Designing a minibinder against a Comamonas DUF2958 protein

An arginine stands at the end of one of the target's helices, just before a loop carrying acidic side chains. Nearby lies a helical surface of methionines, alanines and phenylalanines, bordered by more basic residues. This target is a DUF2958 domain-containing protein from Comamonas, and the sequence shown may be just one domain of it.

Target sequence: MQITNKAAEMAAATTAIKAVRPFMSRQQMAVMAAGLRDSEGSSFMESFVKMAGVIEAMPKTYEQSDKGGQAVAHLHYFLGGSDWFIFEKDAEGGVDQAFGYAILNGDLHNAELGYISIAELVAAGVELDLHFSPTTFEQIQRERGILL

The binder began as this 94-residue minibinder: KKKKKKSKFLESLADFAKIASLLAQHPDANKPDEEIYKELRKFFKKYKHNPKAVRRFALLIDMFLPDDDELGKKVRRLFARDDDDDDDDDDRRR

Modelled complex:
Amino acid sequence: MQITNKAAEMAAATTAIKAVRPFMSRQQMAVMAAGLRDSEGSSFMESFVKMAGVIEAMPKTYEQSDKGGQAVAHLHYFLGGSDWFIFEKDAEGGVDQAFGYAILNGDLHNAELGYISIAELVAAGVELDLHFSPTTFEQIQRERGILL
Amino acid sequence: KKKKKKSKFLESLADFAKIASLLAQHPDANKPDEEIYKELRKFFKKYKHNPKAVRRFALLIDMFLPDDDELGKKVRRLFARDDDDDDDDDDRRR
């Protein structure tokens, strides 16, 4: 049996959408789906497939525990002046207990590593950064001026 | 006449924006599932012969309606059983 390219594309898009849905607010999804052109000219399907791949491949909590500053953040969430960098996804599956680095309201002095509920970020309408590239903890600290 | 195709494209974009907005509101208890389903079925019947529109519609359903959602189950049956109404039963021949 031959499967058309369109059928294969639909299956991949459906899989990607289901993988990303728990990580993105409905408001953000509605904006993407309304046919708005993204600034890079990419389709929303390409954005979902890319993000699904990142989520699938990222480490689970504790898989980077010995990497120190070389631990890699794979997701970035933002709202106003606050940032959440997600290094590891929930070890049990789901979105309740990821591990990351939170900088609230630009307060670099109180920035801290800890458990982050992606479900709470999504419920609060925090935006998933679609243009984030995997970045080490050390590099994040340098770019934010925490390390010299 | 070629502009007529472009005009239908712009109408399609407006219709998709309306459906996306409707689906984004679905978790609210303000509208019964039957009212939402009627709009989604109307949209599907309007565009069922346009493969690109059907693909995008299916993706919107997957974005907003999880597999265990009752409205989603009902809508997804349209993709599997659309030939039951392939005669455009609104023809009303008497």
């Amino acid at each position: 049996m031959q499967i058309t390219n369109k059928a294969a594309e639909m299956a991949a898009a459906t899989t990607a959408i289901k993988a990303v849905r728990p990580f993105m607010s409905r408001q953000q999804m509605a904006v993407m789906a309304a046919g708005l052109r993204d600034s890079e000219g990419s389709s929303f399907m390409e954005s979902f497939v890319k993000m699904a791949g990142v989520i699938e491949a990222m480490p689970k909590t504790y898989e980077q525990s010995d990497k120190g500053g070389q631990a890699v953040a794979h997701l970035h969430y933002f709202l106003g002046g606050s940032d959440w960098f997600i290094f590891e996804k929930d070890a049990e599956g789901g979105v309740d207990q990821a591990f990351g680095y939170a900088i609230l309201n630009g307060d670099l002095h109180n920035a801290e590593l800890g458990y982050i509920s992606i479900a709470e970020l999504v419920a609060a309408g925090v935006e998933l950064d679609l243009h984030f590239s995997p970045t080490t903890f050390e590099q994040i600290q340098r770019e934010r001026g925490i390390l010299l | 006449k070629k502009k007529k195709k472009k005009s239908k494209f712009l109408e399609s974009l407006a219709d998709f924006a309306k459906i996306a907005s409707l689906l984004a509101q679905h978790p609210d208890a303000n509208k019964p599932d039957e009212e939402i389903y009627k709009e989604l079925r109307k949209f599907f019947k309007k565009y069922k012969h346009n493969p690109k529109a059907v693909r995008r519609f299916a993706l919107l359903i997957d974005m907003f309606l999880p597999d265990d959602d009752e409205l989603g189950k009902k809508v997804r049956r349209l993709f599997a059983r659309d030939d039951d109404d392939d005669d455009d039963d609104d023809d009303r021949r008497r």

Every structure and binding outcome here came from a model, and none was measured. A script chose the substitutions, always in the binder, and each trial started from the best design so far. At first that was the starting design, which the model could not place reliably on the target.

Trial 1. I61->G removed a branched side chain from the binder's third helix, where it had no dependable contacts. Relative to the starting design, the predicted interaction was neither stronger nor weaker. The placement stayed uncertain, and the substitution was dropped. Glycine tends to loosen helices, but without a defined interface any such cost was hard to see.

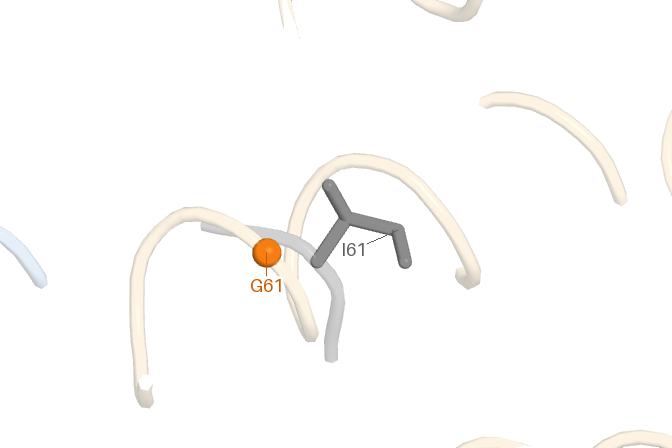
I61->G, with no target residue near enough to draw; in the close-ups, the old side chain is gray, the new one orange and target residues blue. These views use one predicted model apiece and draw its polar contacts as dashes; the text counts only contacts that most of the models share.

Trial 2. R55->E reversed a charge in the same helix, at an arginine with no established partner. The predicted change in binding was essentially nil. The glutamate found no reliable partner either, so R55 stayed.

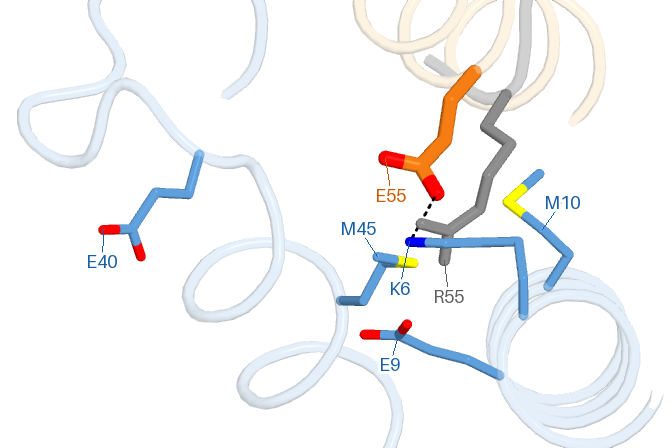
R55->E, with the target's K6, E9, M10, E40 and M45.

Trial 3. L65->M put a more flexible hydrophobic side chain in the loop after the third helix, where leucine had no known contacts. In the modelled complex, the variant bound about as favorably as the starting design. The binder still had no settled position, and methionine was not kept.

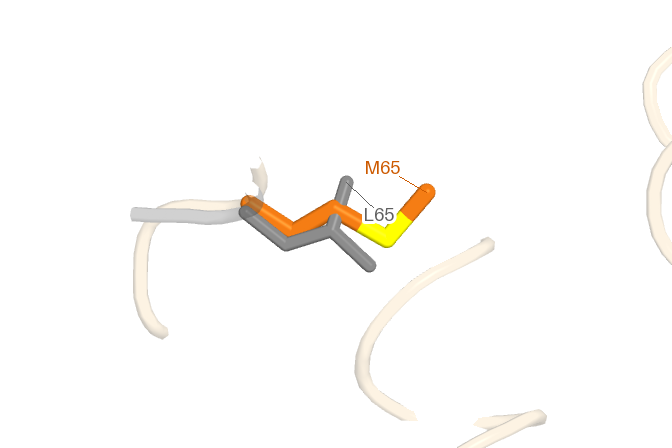
L65->M, with no target residue close enough to show.

Trial 4. R56->H/L65->V shortened an arginine in the third helix and that same loop leucine, neither of which had a defined contact. With this pair, predicted binding came out about equal to that of the starting design. Both were set aside. Because the docking remained uncertain, the tie said little about what either position would need in a formed interface.

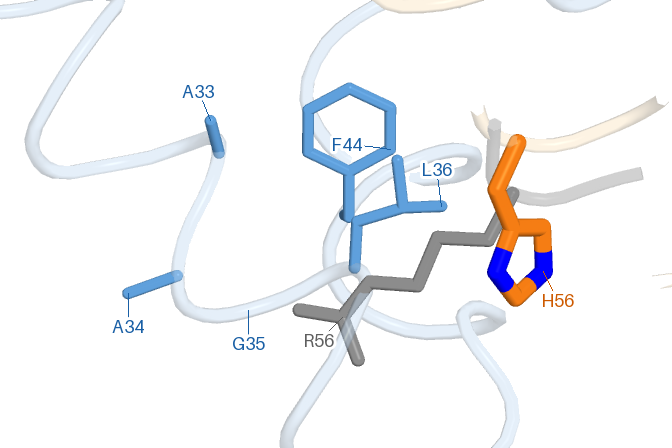
R56->H, with the target's A33, A34, G35, L36 and F44.

Trial 5. A20->L/P66->E enlarged an alanine in the first helix and replaced a loop proline with an acid. Neither old residue had a reliable contact. The pair made the predicted interaction stronger and was carried forward. The binder now took up a defined position, with L20 resting on the target's A30, A33 and A34, and E66 against its R21. Alanines leave room on a helix surface, and leucine plausibly filled it, while glutamate suited a basic neighborhood. Since the substitutions arrived together, neither could claim the credit.

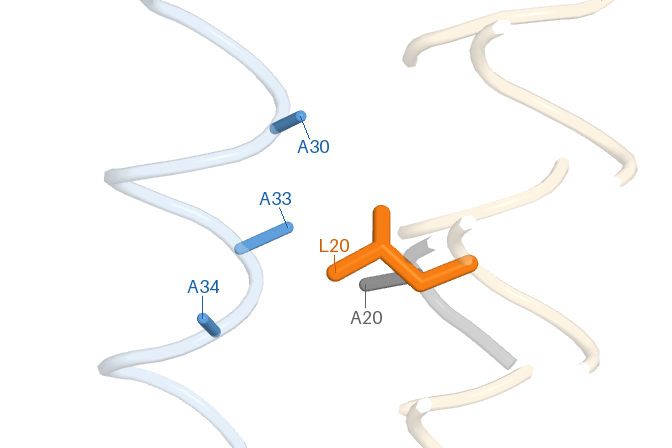
A20->L, with the target's A30, A33 and A34.

Trial 6. D28->L/R56->S changed a loop aspartate with no lasting target contact, along with an arginine that now lay against the target's L36 and hydrogen-bonded to the backbone of L36 and S39. The predicted change in binding was a large decrease. The variant lost its defined placement and was discarded. Serine is probably too short to reach the backbone groups that arginine held, although this trial could not separate the two substitutions.

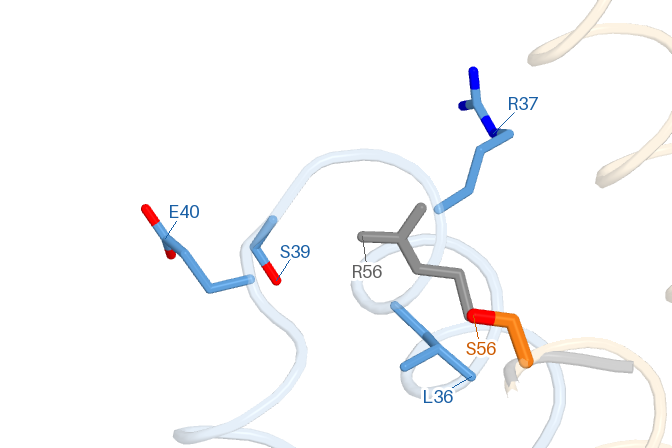
R56->S, laid onto the earlier design's pose, with the target's L36, R37, S39 and E40.

Trial 7. F9->Y added a hydroxyl to a loop phenylalanine that made no persistent contact with the target. In the model, this variant bound about as favorably as the best design so far. Y9 hydrogen-bonded to the target's D38, and the binder's K52 and R55 gained salt bridges to its E40. Exposed polar pairs compete with water, which may be why they brought no clear benefit. F9 stayed.

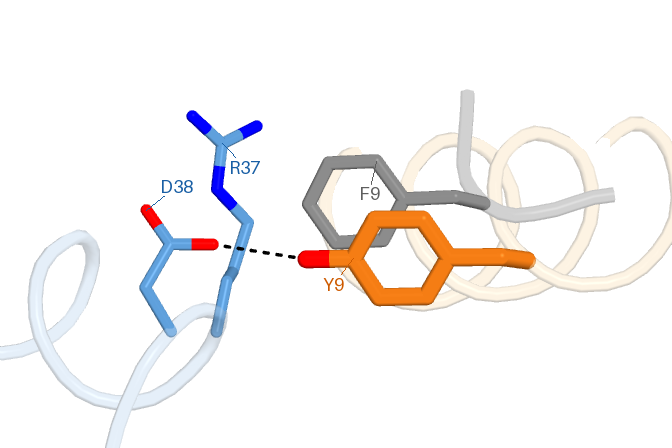
F9->Y, with the target's R37 and D38.

Trial 8. F64->L replaced an aromatic ring in the third helix that lay against the target's R26, M29 and A30, while its backbone hydrogen-bonded to R26. With leucine, predicted binding came out weaker than for the best design so far. L64 kept the backbone bond and the contacts with M29 and A30, but no longer packed against R26. Elsewhere, the binder's M63 met the target's M32, and E66 left the target's R21. A flat ring can cover an arginine side chain better than leucine can, which probably favored F64, and it was retained.

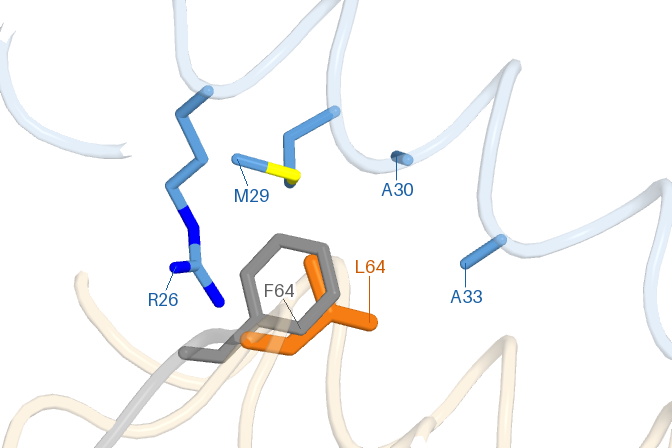
F64->L, with the target's R26, M29, A30 and A33.

Trial 9. D62->V/F64->L combined that leucine with a change to a nearby aspartate, which hydrogen-bonded to the target's T14 and, through its backbone, to R21. F64 again gave up its place against R26, M29 and A30. Relative to the best design so far, the pair made the predicted interaction much weaker. No reliable placement survived, and neither substitution was kept. Losing the ring had already been costly, and altering a second contact close by may have been too much at once. What valine would do alone remained open.

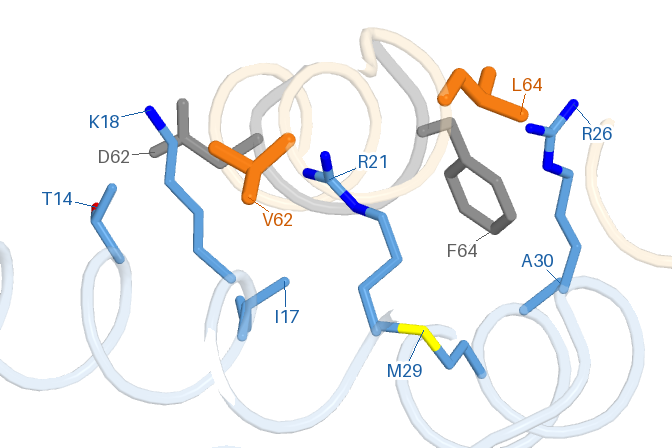
D62->V/F64->L, with the target's T14, I17, K18, R21, R26, M29 and A30.

Trial 10. L13->K put a positive charge in the first helix, where leucine leaned on the target's R37. The predicted change in binding was an increase, and the variant became the best design so far. K13 still touched R37 and also formed a salt bridge with the target's D38. The likely advantage was that lysine offered a hydrocarbon stem for packing and a charged tip suited to this polar edge.

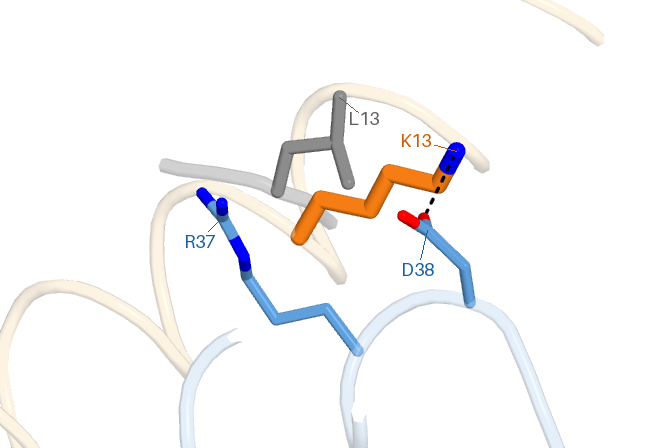
L13->K, with the target's R37 and D38.

Trial 11. D62->V was now made alone, again removing the side chain that hydrogen-bonded to the target's T14. In the modelled complex, the variant bound more favorably than the best design so far, and it was carried forward. V62 nestled against the target's T14, I17 and K18 and kept the backbone bond to R21, though the binder's K13 slipped off R37. Those target side chains present plenty of nonpolar surface, which probably suited valine better than a charged group. The collapse in trial 9 therefore seemed to depend on context, since that variant had lacked both F64 and K13.

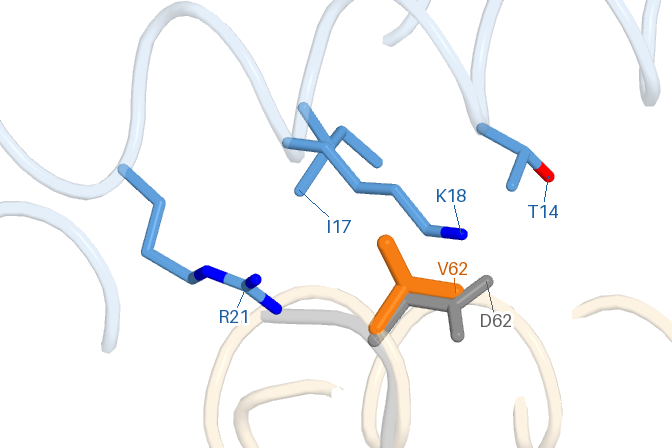
D62->V, with the target's T14, I17, K18 and R21.

Trial 12. D28->L was also tried alone, at the loop aspartate that had no steady partner on the target. With it, predicted binding came out about equal to that of the best design so far. Leucine made no lasting contact either and was not kept. This pointed to R56->S as the likelier cause of the loss in trial 6, although the surrounding design had changed since then.

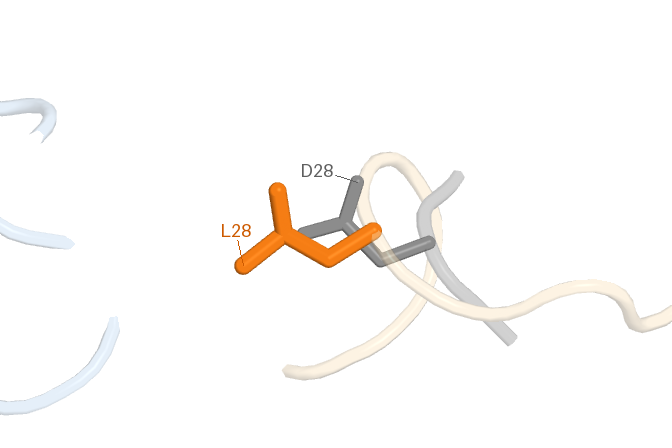
D28->L, with no target residue near enough to draw.

Trial 13. A24->M/R55->Y enlarged a first-helix alanine whose backbone hydrogen-bonded to the target's R26, and replaced an arginine lying against the target's M10. The pair made the predicted interaction weaker and was dropped. M24 touched the target's Q27 and A30, but its backbone bond was gone. Y55 stayed on M10, joined by the binder's A58. Farther away, K13 lost its salt bridge to D38, and the binder's F16 lost touch with the target's L36. The added bulk may have shifted the first helix, but the blame could not be assigned to either substitution.

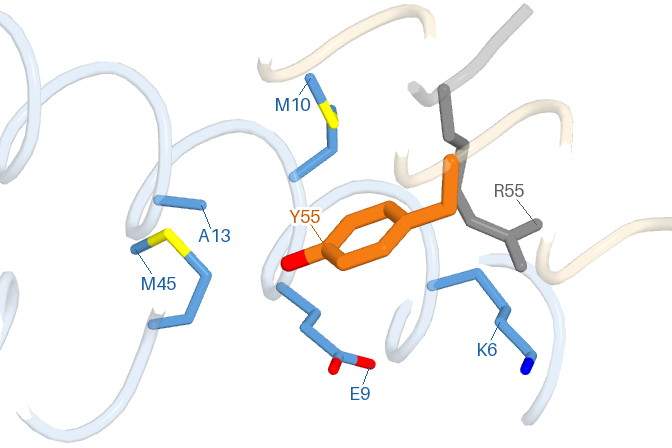
R55->Y, with the target's K6, E9, M10, A13 and M45.

Trial 14. F16->Y added a hydroxyl to a first-helix ring that rested on the target's L36 and R37. The predicted change in binding was an increase, so tyrosine was kept. Y16 packed against the target's A33 and R37 and hydrogen-bonded to the backbone of A33. The binder's K13 and R56 also settled against R37, and the backbone of E11 bonded to it. In exchange, K13 lost its salt bridge to D38, and R56 lost its bond to the L36 backbone. The hydroxyl probably anchored the ring and helped its neighbors gather around R37.

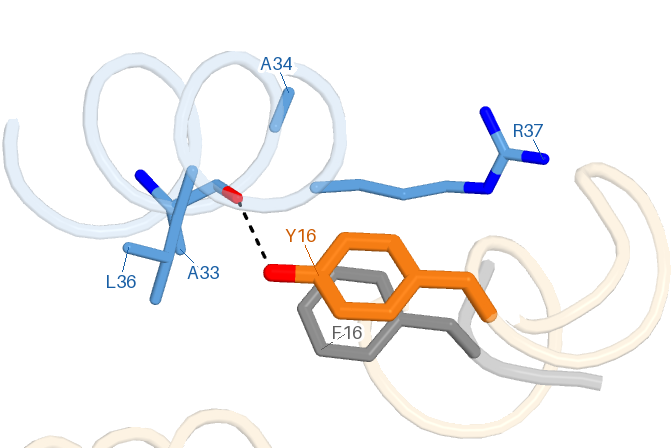
F16->Y, with the target's A33, A34, L36 and R37.

Trial 15. F9->Y was repeated on this newer design, where the loop phenylalanine still had no stable target contact. In the model, the variant bound about as favorably as the best design so far and was not adopted. This time tyrosine did not even hold on to the target's D38. The added hydroxyl seemed to offer little at a position so loosely engaged.

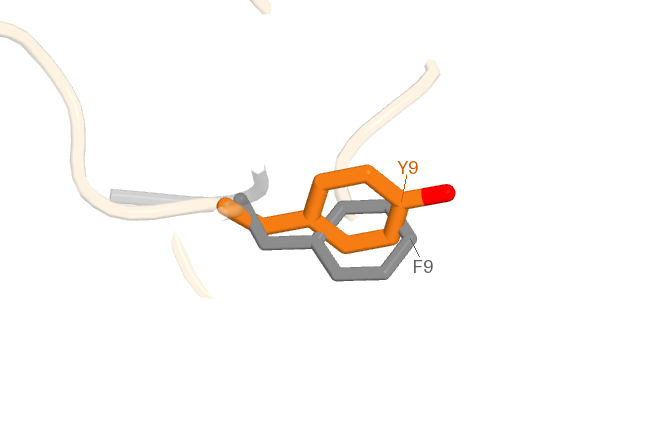
F9->Y, with no target residue close enough to show.

The best design overall came from trial 14 and carried L13->K/F16->Y/A20->L/D62->V/P66->E. It was predicted to bind far better than the starting design, with a well-defined interface.

Final sequence: KKKKKKSKFLESKADYAKILSLLAQHPDANKPDEEIYKELRKFFKKYKHNPKAVRRFALLIVMFLEDDDELGKKVRRLFARDDDDDDDDDDRRR

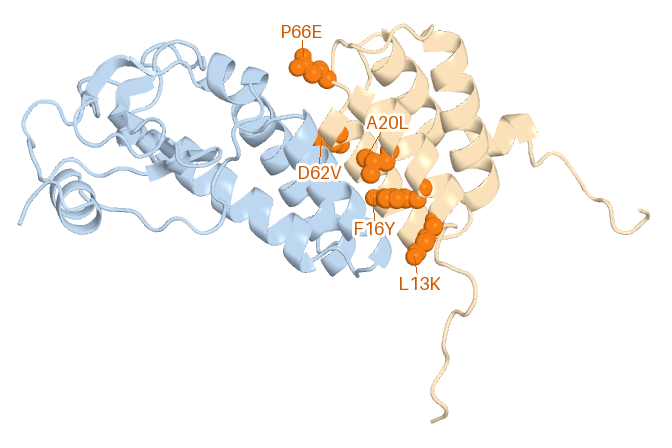
The whole final complex, with the target pale blue, the binder pale orange and the side chains that differ from the start as orange spheres.

For this target, the predictions favor a nonpolar center. The binder's L59 and M63 covered the patch formed by the target's M10, I17, M29, A33, L36, F44, M45 and F48, though neither was varied. Beside them, the model favored valine at binder position 62 against T14, I17 and K18, and an aromatic ring at 64 against R26, M29 and A30. Leucine at 20 fitted over the target's alanines, but was only ever introduced together with E66.

Around the target's R37, the predictions favor side chains that combine packing with a polar tip: lysine at binder position 13, tyrosine at 16 and probably arginine at 56, reaching the backbone of the target's S39. At the rim, the binder's K52 and D67 paired with the target's E40 and K18, although added salt bridges did not always improve predicted binding.

The predictions argue against trading F64 for leucine, probably against shortening R56 to serine, and against installing M24 and Y55 together, while the substitutions at loop positions 9 and 28 offered nothing. Above all, they favor close packing and hydrogen bonds to the target's backbone over a simple accumulation of contacts.